The starting design was an 82-residue minibinder that lay against a DNA-binding MarR family transcriptional regulator from Actinomycetes. All structures and binding outcomes described here were predicted by modelling, not measured.

Target sequence: MGRFHTLLDREVVTAVGKLGLSRSEFDVLTALLATAEGEARPGDLSTGLLLTTGGTSNILRRLERERLVERAGDSSDRRSYRIRLTPAGAARAGEALSLVDARLTRLLASMDIDAIRSGTEILHELLTQLGEDGPVHQF

Starting binder sequence: SDDKEEEKEEIIEEMIAAKANLRVFQLLIVMIKYRLKNMDDDDDDDDKKEKLKELLEFFKEEARIYKRELKKLYDKLVELSQ

Modelled complex:
């Protein structure tokens, strides 16, 4: 069924895939980018992103291998470490957000907050239209 | 037993939908924060910056609503599993 979150997810996957990122990798990178210090504990990422602990560990291992994140914080205690964006990770997250933002900027820039509050259905309808054939000037 | 399992399935479906909505608003929050962070401090963007701050607060409230809904659904699911 064509729900607006499904359509939006497809747009995000398409955009970040151009940078070699899975949706889950994008979610982790941008969650870290949204923090004040670019850091989080793995458990906070799992909870905030609604991922399993095993799934989170797999994503973090892949991002660490690509040097997009690194371990930070307390010494050598593996159970209390934090994950931090590297400069490369922050750049990749910013690139990914720019690609996603380019697809949605027309919609978000033109919308009134009262129109958004009137329903998720209105936002879903606009995103569906932009996914197929969106008018440039109306965005 | 069958009614209980049917109710659990309905709750799980509602949780899946609520999680999907929460992820959308979390993405929008991140996008707006990033845009605000990267905007120049030039005066010509003040109106746009204010609209983005309003959108940010709206999306934060929507995320809070779905987080509360998810907690309620989880508690119901646990209760039915007793």
């Amino acid at each position: 069924m064509g729900r607006f979150h499904t359509l939006l997810d497809r747009e995000v996957v398409t955009a970040v895939g151009k940078l070699g990122l899975s949706r889950s990798e994008f979610d982790v990178l941008t969650a870290l980018l949204a923090t004040a210090e670019g850091e989080a504990r793995p458990g906070d990422l799992s909870t905030g992103l609604l991922l399993t602990t095993g799934g989170t560990s797999n994503i973090l291992r892949r991002l660490e291998r690509e040097r997009l994140v690194e371990r930070a914080g307390d010494s050598s205690d593996r159970r209390s470490y934090r994950i931090r964006l590297t400069p490369a990770g922050a750049a990749r997250a910013g690139e990914a957000l720019s690609l996603v933002d380019a697809r949605l900027t027309r919609l978000l820039a033109s919308m009134d907050i009262d129109a958004i509050r009137s329903g998720t259905e209105i936002l879903h309808e606009l995103l569906t239209q932009l996914g197929e054939d969106g008018p440039v000037h109306q965005f | 037993s069958d009614d209980k399992e049917e109710e659990k399935e309905e709750i799980i479906e509602e949780m899946i939908a609520a999680k999907a909505n929460l992820r959308v608003f979390q993405l929008l929050i991140v996008m707006i924060k990033y845009r605000l962070k990267n905007m120049d401090d030039d005066d010509d963007d003040d109106d746009k910056k204010e609209k983005l701050k309003e959108l940010l607060e709206f999306f934060k409230e929507e995320a809070r609503i779905y987080k509360r809904e998810l907690k309620k659904l989880y508690d119901k699911l646990v209760e039915l599993s007793q």

The binder's first helix supplied most of the interface. Its Ala20 and Val24 sat against target His5, Leu27 against target Phe26, and Val30, Met31 and Tyr34 along a largely nonpolar target surface including Leu33, Leu97 and Leu104. Binder Arg23 and Arg35 formed salt bridges with target Asp27 and Asp101, respectively, while binder Gln26 hydrogen-bonded to the backbone of target Gly48. From the second helix, Leu55, Phe58 and Phe59 gathered around target Ile116. Each variant was made from the best design so far, called the current lead.

Once Val30Trp + Tyr34His was introduced, the design became a weaker binder in the model, and both edits were dropped. Val30 had rested on target Thr30 and Leu97, and Tyr34 on target Leu33, Gly94 and Leu97. The variant could not be placed reliably, so it was unclear whether the bulkier tryptophan, the smaller and more polar histidine, or their combination was responsible.

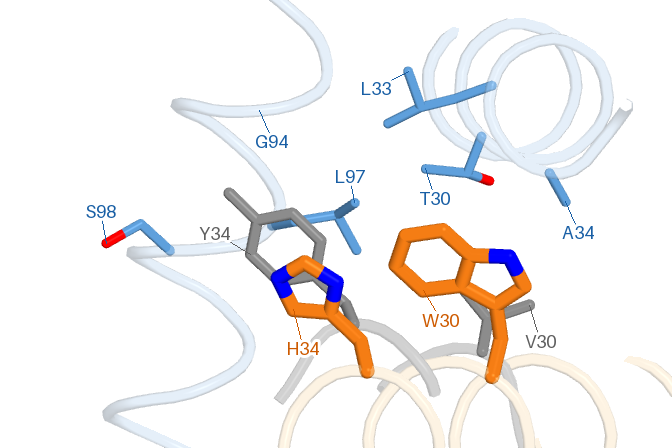
Val30Trp + Tyr34His beside target Thr30, Leu33, Gly94 and Leu97, with old side chains in gray, new ones in orange and target residues in blue. Only one of the repeated predictions is pictured each time, with dashes for its possible hydrogen bonds; the text goes by what most predictions agree on, which may be fewer bonds.

Per the model, Ala17Asp + Arg23Lys probably boosted affinity, and this variant became the current lead. Position 17 had no lasting target contact before or after. Lys23, like the arginine it replaced, paired with target Asp27 while lying near the positive charge of target Arg23. These unchanged contacts did not explain the gain.

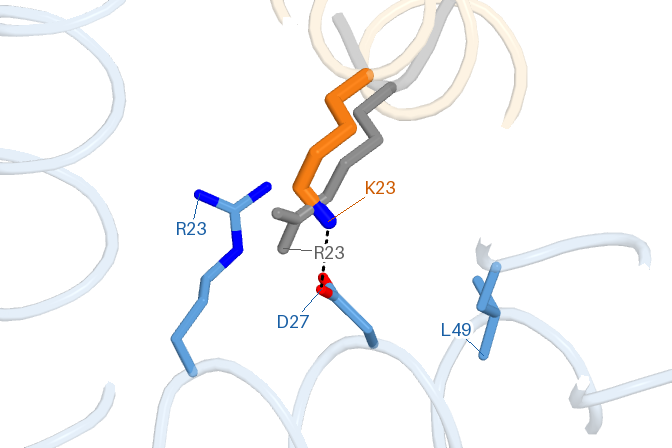
Arg23Lys with target Arg23, Asp27 and Leu49.

The Ala20Gly variant's predicted affinity seemed higher than the current lead's, and the edit was kept. Without its methyl group, position 20 only grazed target His5. The binder shifted, gaining hydrogen bonds from Asp17 to target His5 and from Lys19 to the backbone of target Leu50, while Phe25 met target Met1. Glycine usually destabilizes a helix, but here the freed space may have allowed a better fit.

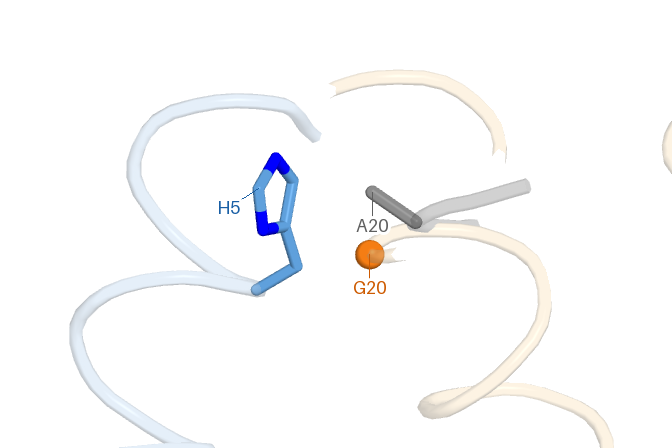
Ala20Gly beside target His5.

The predicted effect of Leu27Tyr on affinity was severely detrimental, and leucine stayed. In the current lead it nestled among target Leu8, Phe26 and Val100, whereas the variant had no dependable binding arrangement. This hydrophobic site probably could not accommodate a larger ring carrying a polar hydroxyl.

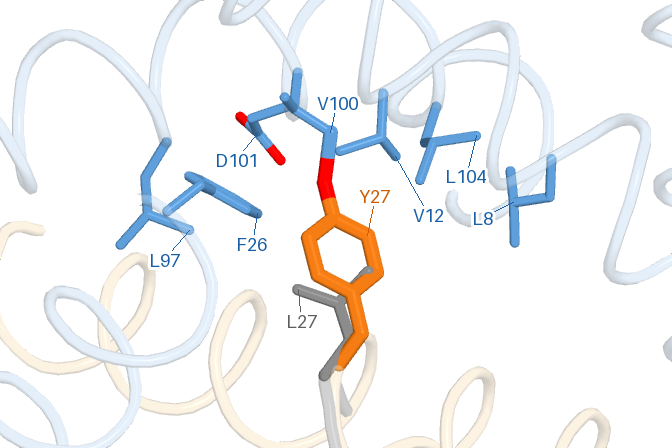
Leu27Tyr among target Leu8, Phe26, Val100 and Leu104.

With Lys23Glu + Lys48Pro + Lys67Met introduced, modelled binding became weaker, and the variant was set aside. Glu23 removed a like-charge pairing but scarcely reached target Arg23, and the shifted binder lost its Lys19 hydrogen bond and Phe25 contact. In the second helix, position 67 traded a faint contact with target Gly48 for one with Leu50. Position 48 stayed off the target, although proline could have disturbed the helix. No single edit could be blamed.

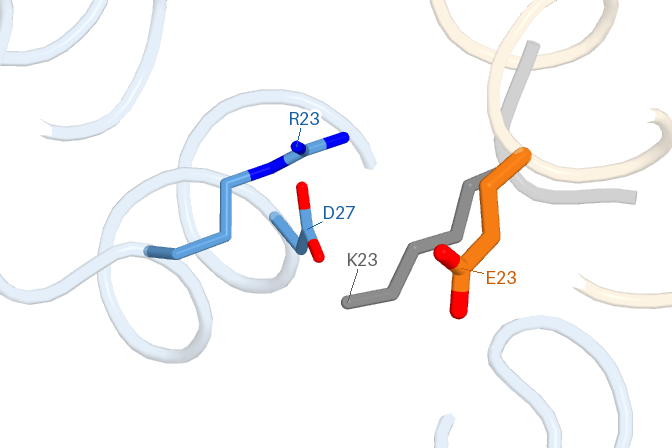
Lys23Glu with target Arg23 and Asp27.

According to the model, Asp17Asn probably did not alter affinity, so aspartate remained. Asparagine preserved the hydrogen bond to target His5 and leaned on target Arg3, while binder Phe25 slipped away from target Met1. At this stage a neutral hydrogen-bonding group apparently served about as well as a charged one.

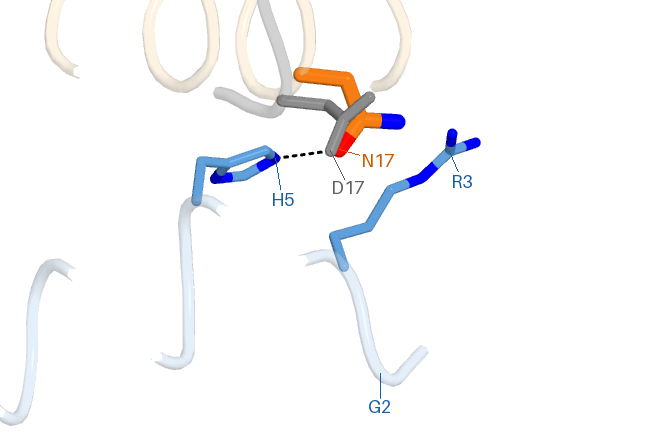
Asp17Asn with target Gly2, Arg3 and His5.

The computed affinity of Lys51Leu appeared about the same as the current lead's, and the edit was not adopted. Lysine at this second-helix position had made no persistent contact, whereas leucine met target Ile113 and Ile116 as the binder shifted. Adding hydrophobic contact there was evidently not enough to improve the design.

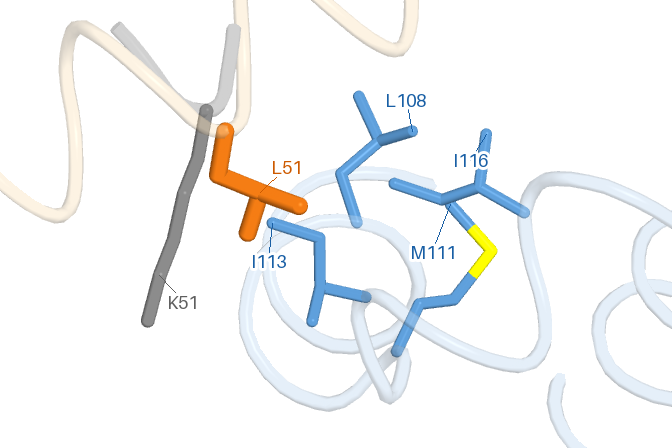
Lys51Leu near target Ile113 and Ile116, with the old binder laid onto the new pose.

The expected effect of Gly20Asp + Lys23Glu on affinity was detrimental, and neither edit was kept. Both new residues engaged target His5, Asp20 by packing and Glu23 by a hydrogen bond. However, binder Asp17 and Lys19 lost their hydrogen bonds, and Leu27 parted from target Val100. Refilling the space at position 20, reversing the charge at 23, or both may have displaced more useful interactions.

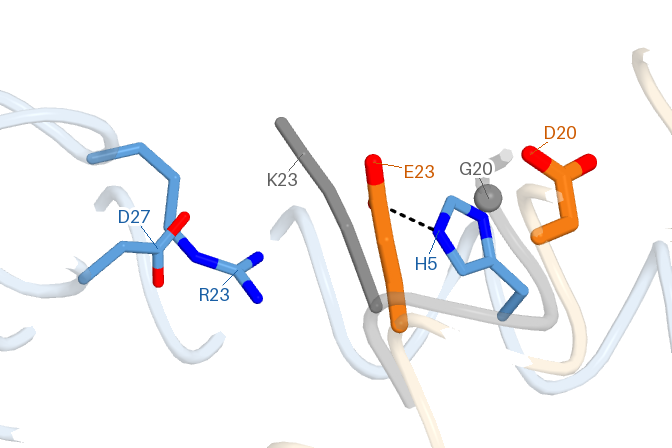
Gly20Asp + Lys23Glu with target His5, Arg23 and Asp27.

Once Val30Trp was introduced alone, the design became a tighter predicted binder and took over as the current lead. Valine had touched target Thr30 and Leu97; the broad indole ring spread across target Asp27, Thr30, Ala31 and Leu49. In the shifted complex, binder Asp17 gained a salt bridge to target Arg3, while Phe25 left target Met1. The wider coverage probably helped, and the result suggested that Tyr34His, alone or in combination, had caused the first variant's setback.

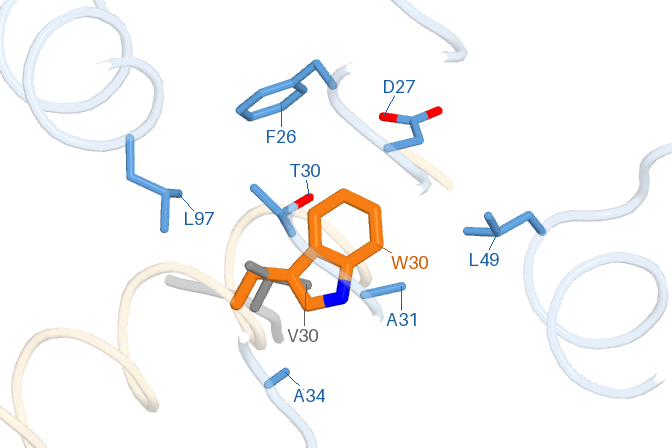
Val30Trp with target Asp27, Thr30, Ala31, Leu49 and Leu97.

Per the model, Val24Glu probably lowered affinity, so valine was retained. It had lain against target His5 and Leu8. In a different binding arrangement, glutamate kept those neighbours, reached target Phe4, hydrogen-bonded to His5 and formed a salt bridge with target Arg23. The cost of placing a charge beside nonpolar residues, and near negative target Asp9, may have outweighed the new bonds.

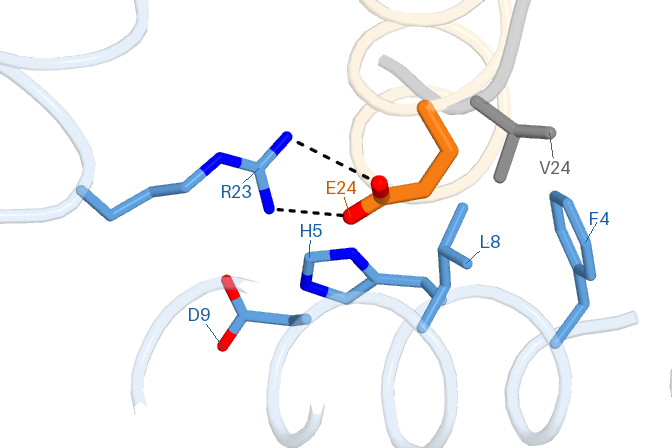
Val24Glu with target Phe4, His5, Leu8, Asp9 and Arg23.

Compared with the current lead, Asn21Met + Glu62Gln seemed to have higher modelled affinity, and both edits were carried forward. Asn21 had only brushed target His5, but the longer, nonpolar methionine settled against it. Position 62, in the second helix, remained off the interface, and binder Leu27 lost touch with target Leu8. Better packing against the histidine was a plausible cause, although neither edit was tested alone.

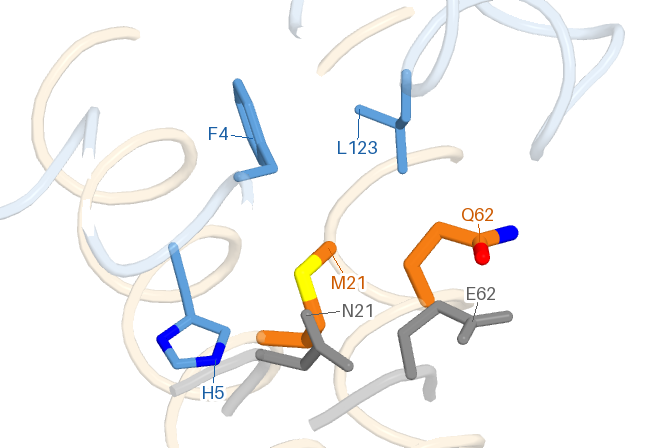
Asn21Met + Glu62Gln with target Phe4, His5 and Leu123.

The computed effect of Leu27Phe + Arg35Tyr on affinity was strongly detrimental, and the pair was discarded. Leu27 had contacted target Phe26 and Val100, and Arg35 had paired with target Asp101. No trustworthy complex emerged for the variant. Tyrosine could not replace that salt bridge, and phenylalanine may have crowded position 27, as suspected for Leu27Tyr.

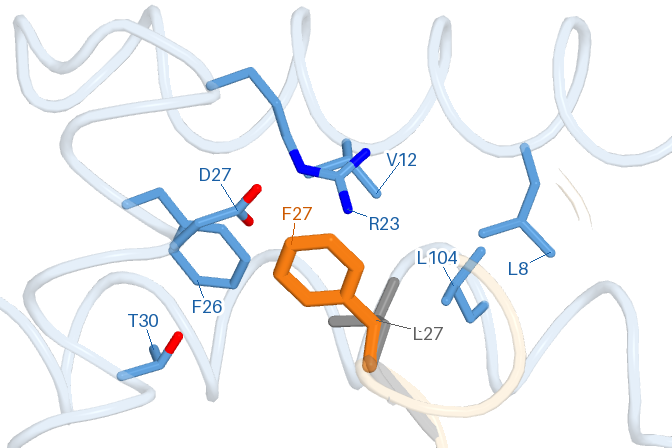
Leu27Phe near target Leu8, Phe26 and Leu104, with the variant laid onto the earlier design's pose.

After Asp17Ala + Met31Leu + Leu55Ala was introduced, predicted binding became weaker, leaving the current lead in place. Alanine at 17 gave up the salt bridge to target Arg3 and the hydrogen bond to target His5. Position 31 kept target Asp101 but exchanged Leu104 for Leu97, Val100 and Leu108. Position 55, by then off the interface, gained only a glancing contact with target Ile122. Among other shifts, binder Tyr34 left target Leu33 and hydrogen-bonded to target Ser98. The new contacts may have failed to offset the losses, but the edits' effects were inseparable.

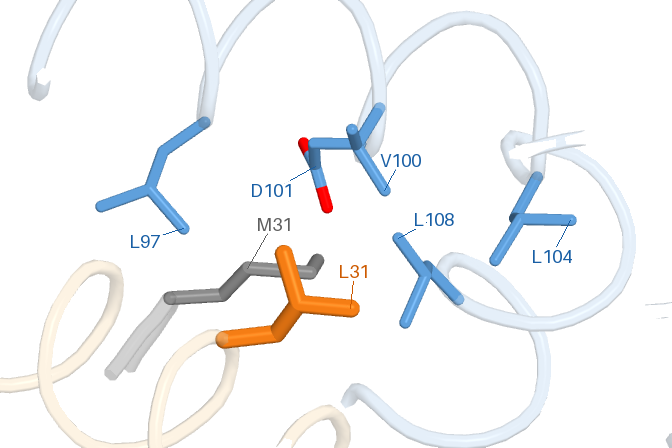
Met31Leu with target Leu97, Val100, Asp101, Leu104 and Leu108.

The model indicated that Val24Ile probably reduced affinity, and valine again stayed. Isoleucine kept the contacts with target His5 and Leu8 and added Phe4, so contacts alone did not explain the decline. Together with Val24Glu, it suggested that this site had little room for anything longer than valine, charged or not.

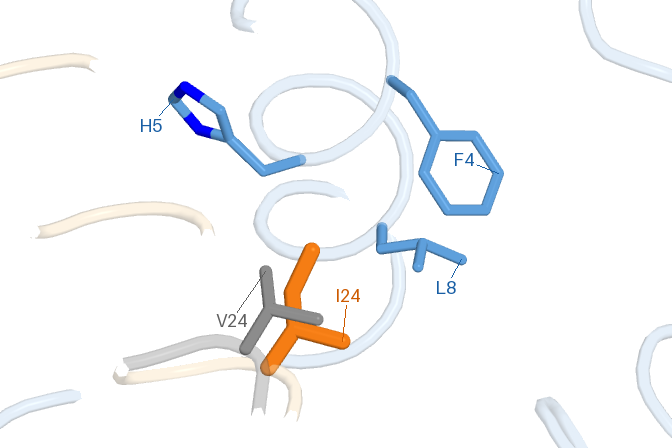
Val24Ile with target Phe4, His5 and Leu8.

The predicted affinity of Asp17Ala + Lys37Leu appeared far below the current lead's, and the variant was rejected. Asp17 had bonded to target Arg3 and His5, while Lys37 had just skimmed target Leu33. The variant's position on the target was uncertain. Both variants containing Asp17Ala had now fared poorly, consistent with a useful role for aspartate, though each carried other edits.

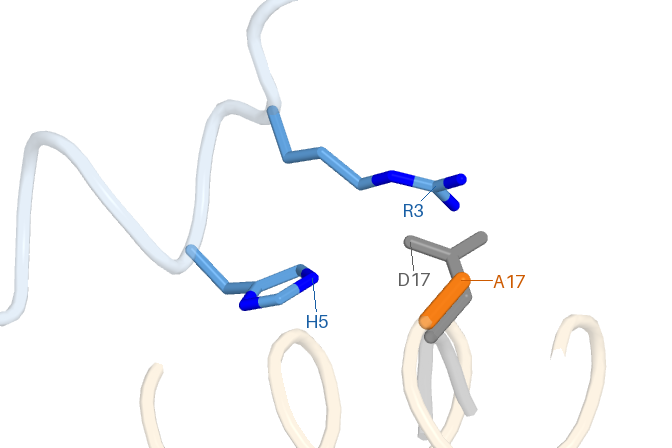
Asp17Ala near target Arg3 and His5, with the variant laid onto the earlier design's pose.

The modelled effect of Lys37Arg + Lys67Gln + Tyr74Glu on affinity was beneficial, and all three entered the current lead. Where lysine had hardly reached target Leu33, arginine lay against it and hydrogen-bonded to its backbone, a role suited to the long side chain and its guanidinium group. Second-helix positions 67 and 74 had no stable target contact in either design. Arg37 offered the most visible explanation, but indirect help from the others remained possible.

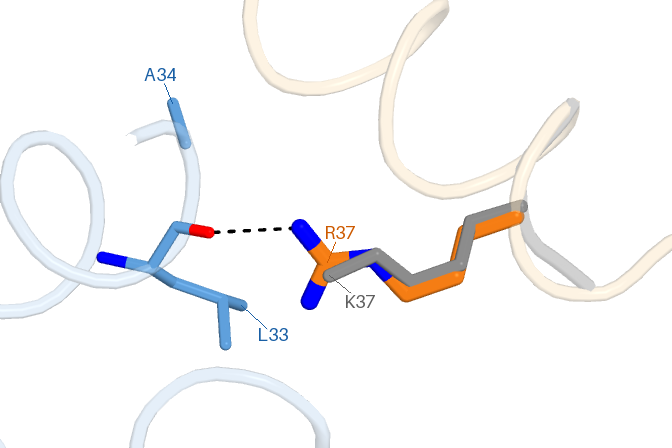
Lys37Arg with target Leu33 and Ala34.

Once Gln26Met + Tyr34Gln + Leu70Lys was introduced, the design became a far weaker binder by prediction and was abandoned. It had no reliable placement, so only the old contacts offered clues. Methionine could not reproduce the Gln26 hydrogen bond to the backbone of target Gly48. Glutamine at 34 lacked the ring that had covered target Leu33, Gly94 and Leu97, and Lys70 put a charge where leucine had grazed target Leu50. Any of these could have contributed.

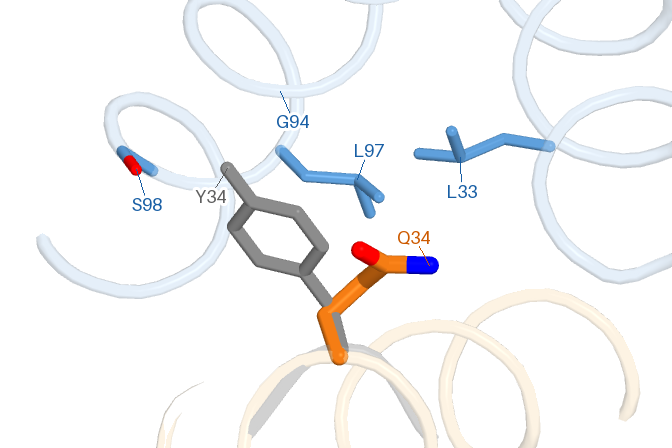
Tyr34Gln near target Leu33, Gly94 and Leu97, with the variant laid onto the earlier design's pose.

Per the model, Glu13Asp probably left affinity unchanged, and glutamate was retained. This first-helix residue had only a marginal contact with target Arg3, which the shorter aspartate did not maintain. That peripheral interaction apparently contributed little.

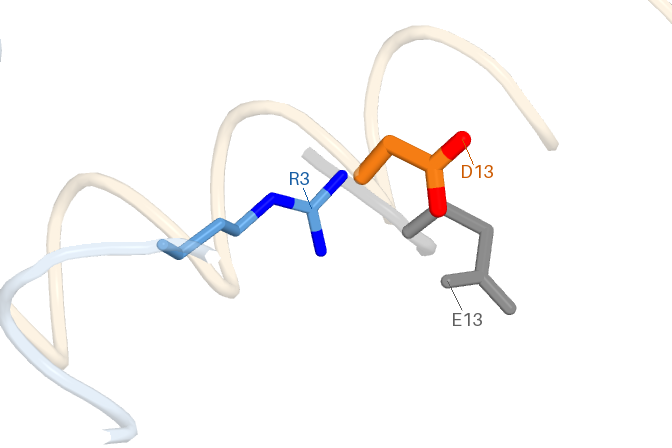
Glu13Asp with target Arg3.

The Lys23Leu variant's computed affinity seemed far lower than the current lead's, so lysine stayed. It had formed a salt bridge with target Asp27 despite the nearby target Arg23, and with leucine the model found no convincing complex. Losing the charge pair, and putting a nonpolar group beside charged residues, probably cost much more than relieving the repulsion gained.

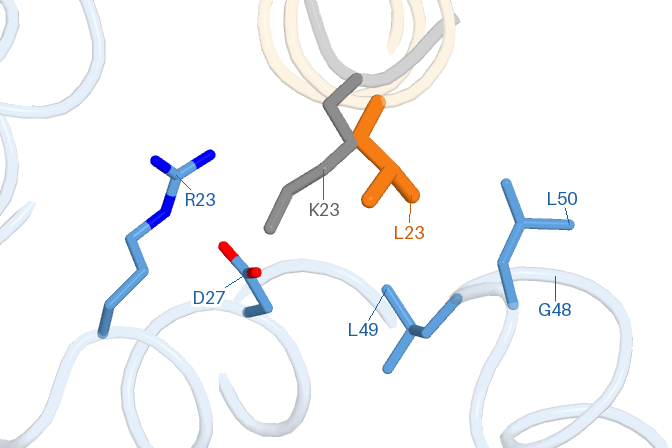
Lys23Leu with target Arg23, Asp27, Gly48, Leu49 and Leu50.

The best design overall carried Ala17Asp + Ala20Gly + Asn21Met + Arg23Lys + Val30Trp + Lys37Arg + Glu62Gln + Lys67Gln + Tyr74Glu. It was predicted to bind far better than the starting design, with a confidently modelled interface.

Final binder sequence: SDDKEEEKEEIIEEMIDAKGMLKVFQLLIWMIKYRLRNMDDDDDDDDKKEKLKELLEFFKEQARIYQRELKKLEDKLVELSQ

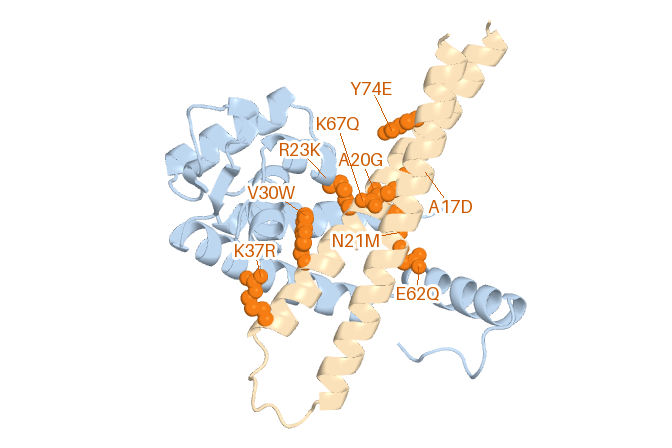
The whole final complex, with the target in pale blue, the binder in pale orange and side chains that differ from the start as orange spheres.

Against this target, the predictions favored an interface carried by the binder's first helix, with a closely fitted hydrophobic centre. That meant a compact Val24 against target His5 and Leu8, an aliphatic Leu27 against target Phe26 and Val100, and a broad Trp30 across target Thr30, Ala31 and Leu49. Binder Met31 and Tyr34, tested only in combinations, extended this surface toward target Leu104 and Leu97. Near target His5, the model preferred glycine at binder position 20 and, less certainly, methionine at 21.

Around that centre, the favored design placed polar side chains beside specific target partners: Asp17 with target Arg3 and His5, Lys23 with target Asp27, Arg35 with target Asp101, and Gln26 and Arg37 with the target backbone at Gly48 and Leu33, respectively. The second helix kept little direct contact beyond Phe58 against target Thr120. The predictions argued against aromatic rings at binder position 27, longer side chains at 24 and loss of the positive charge at 23. On the weaker evidence of combined edits, they also discouraged removing the hydrogen-bonding group at 17 or the tyrosine at 34.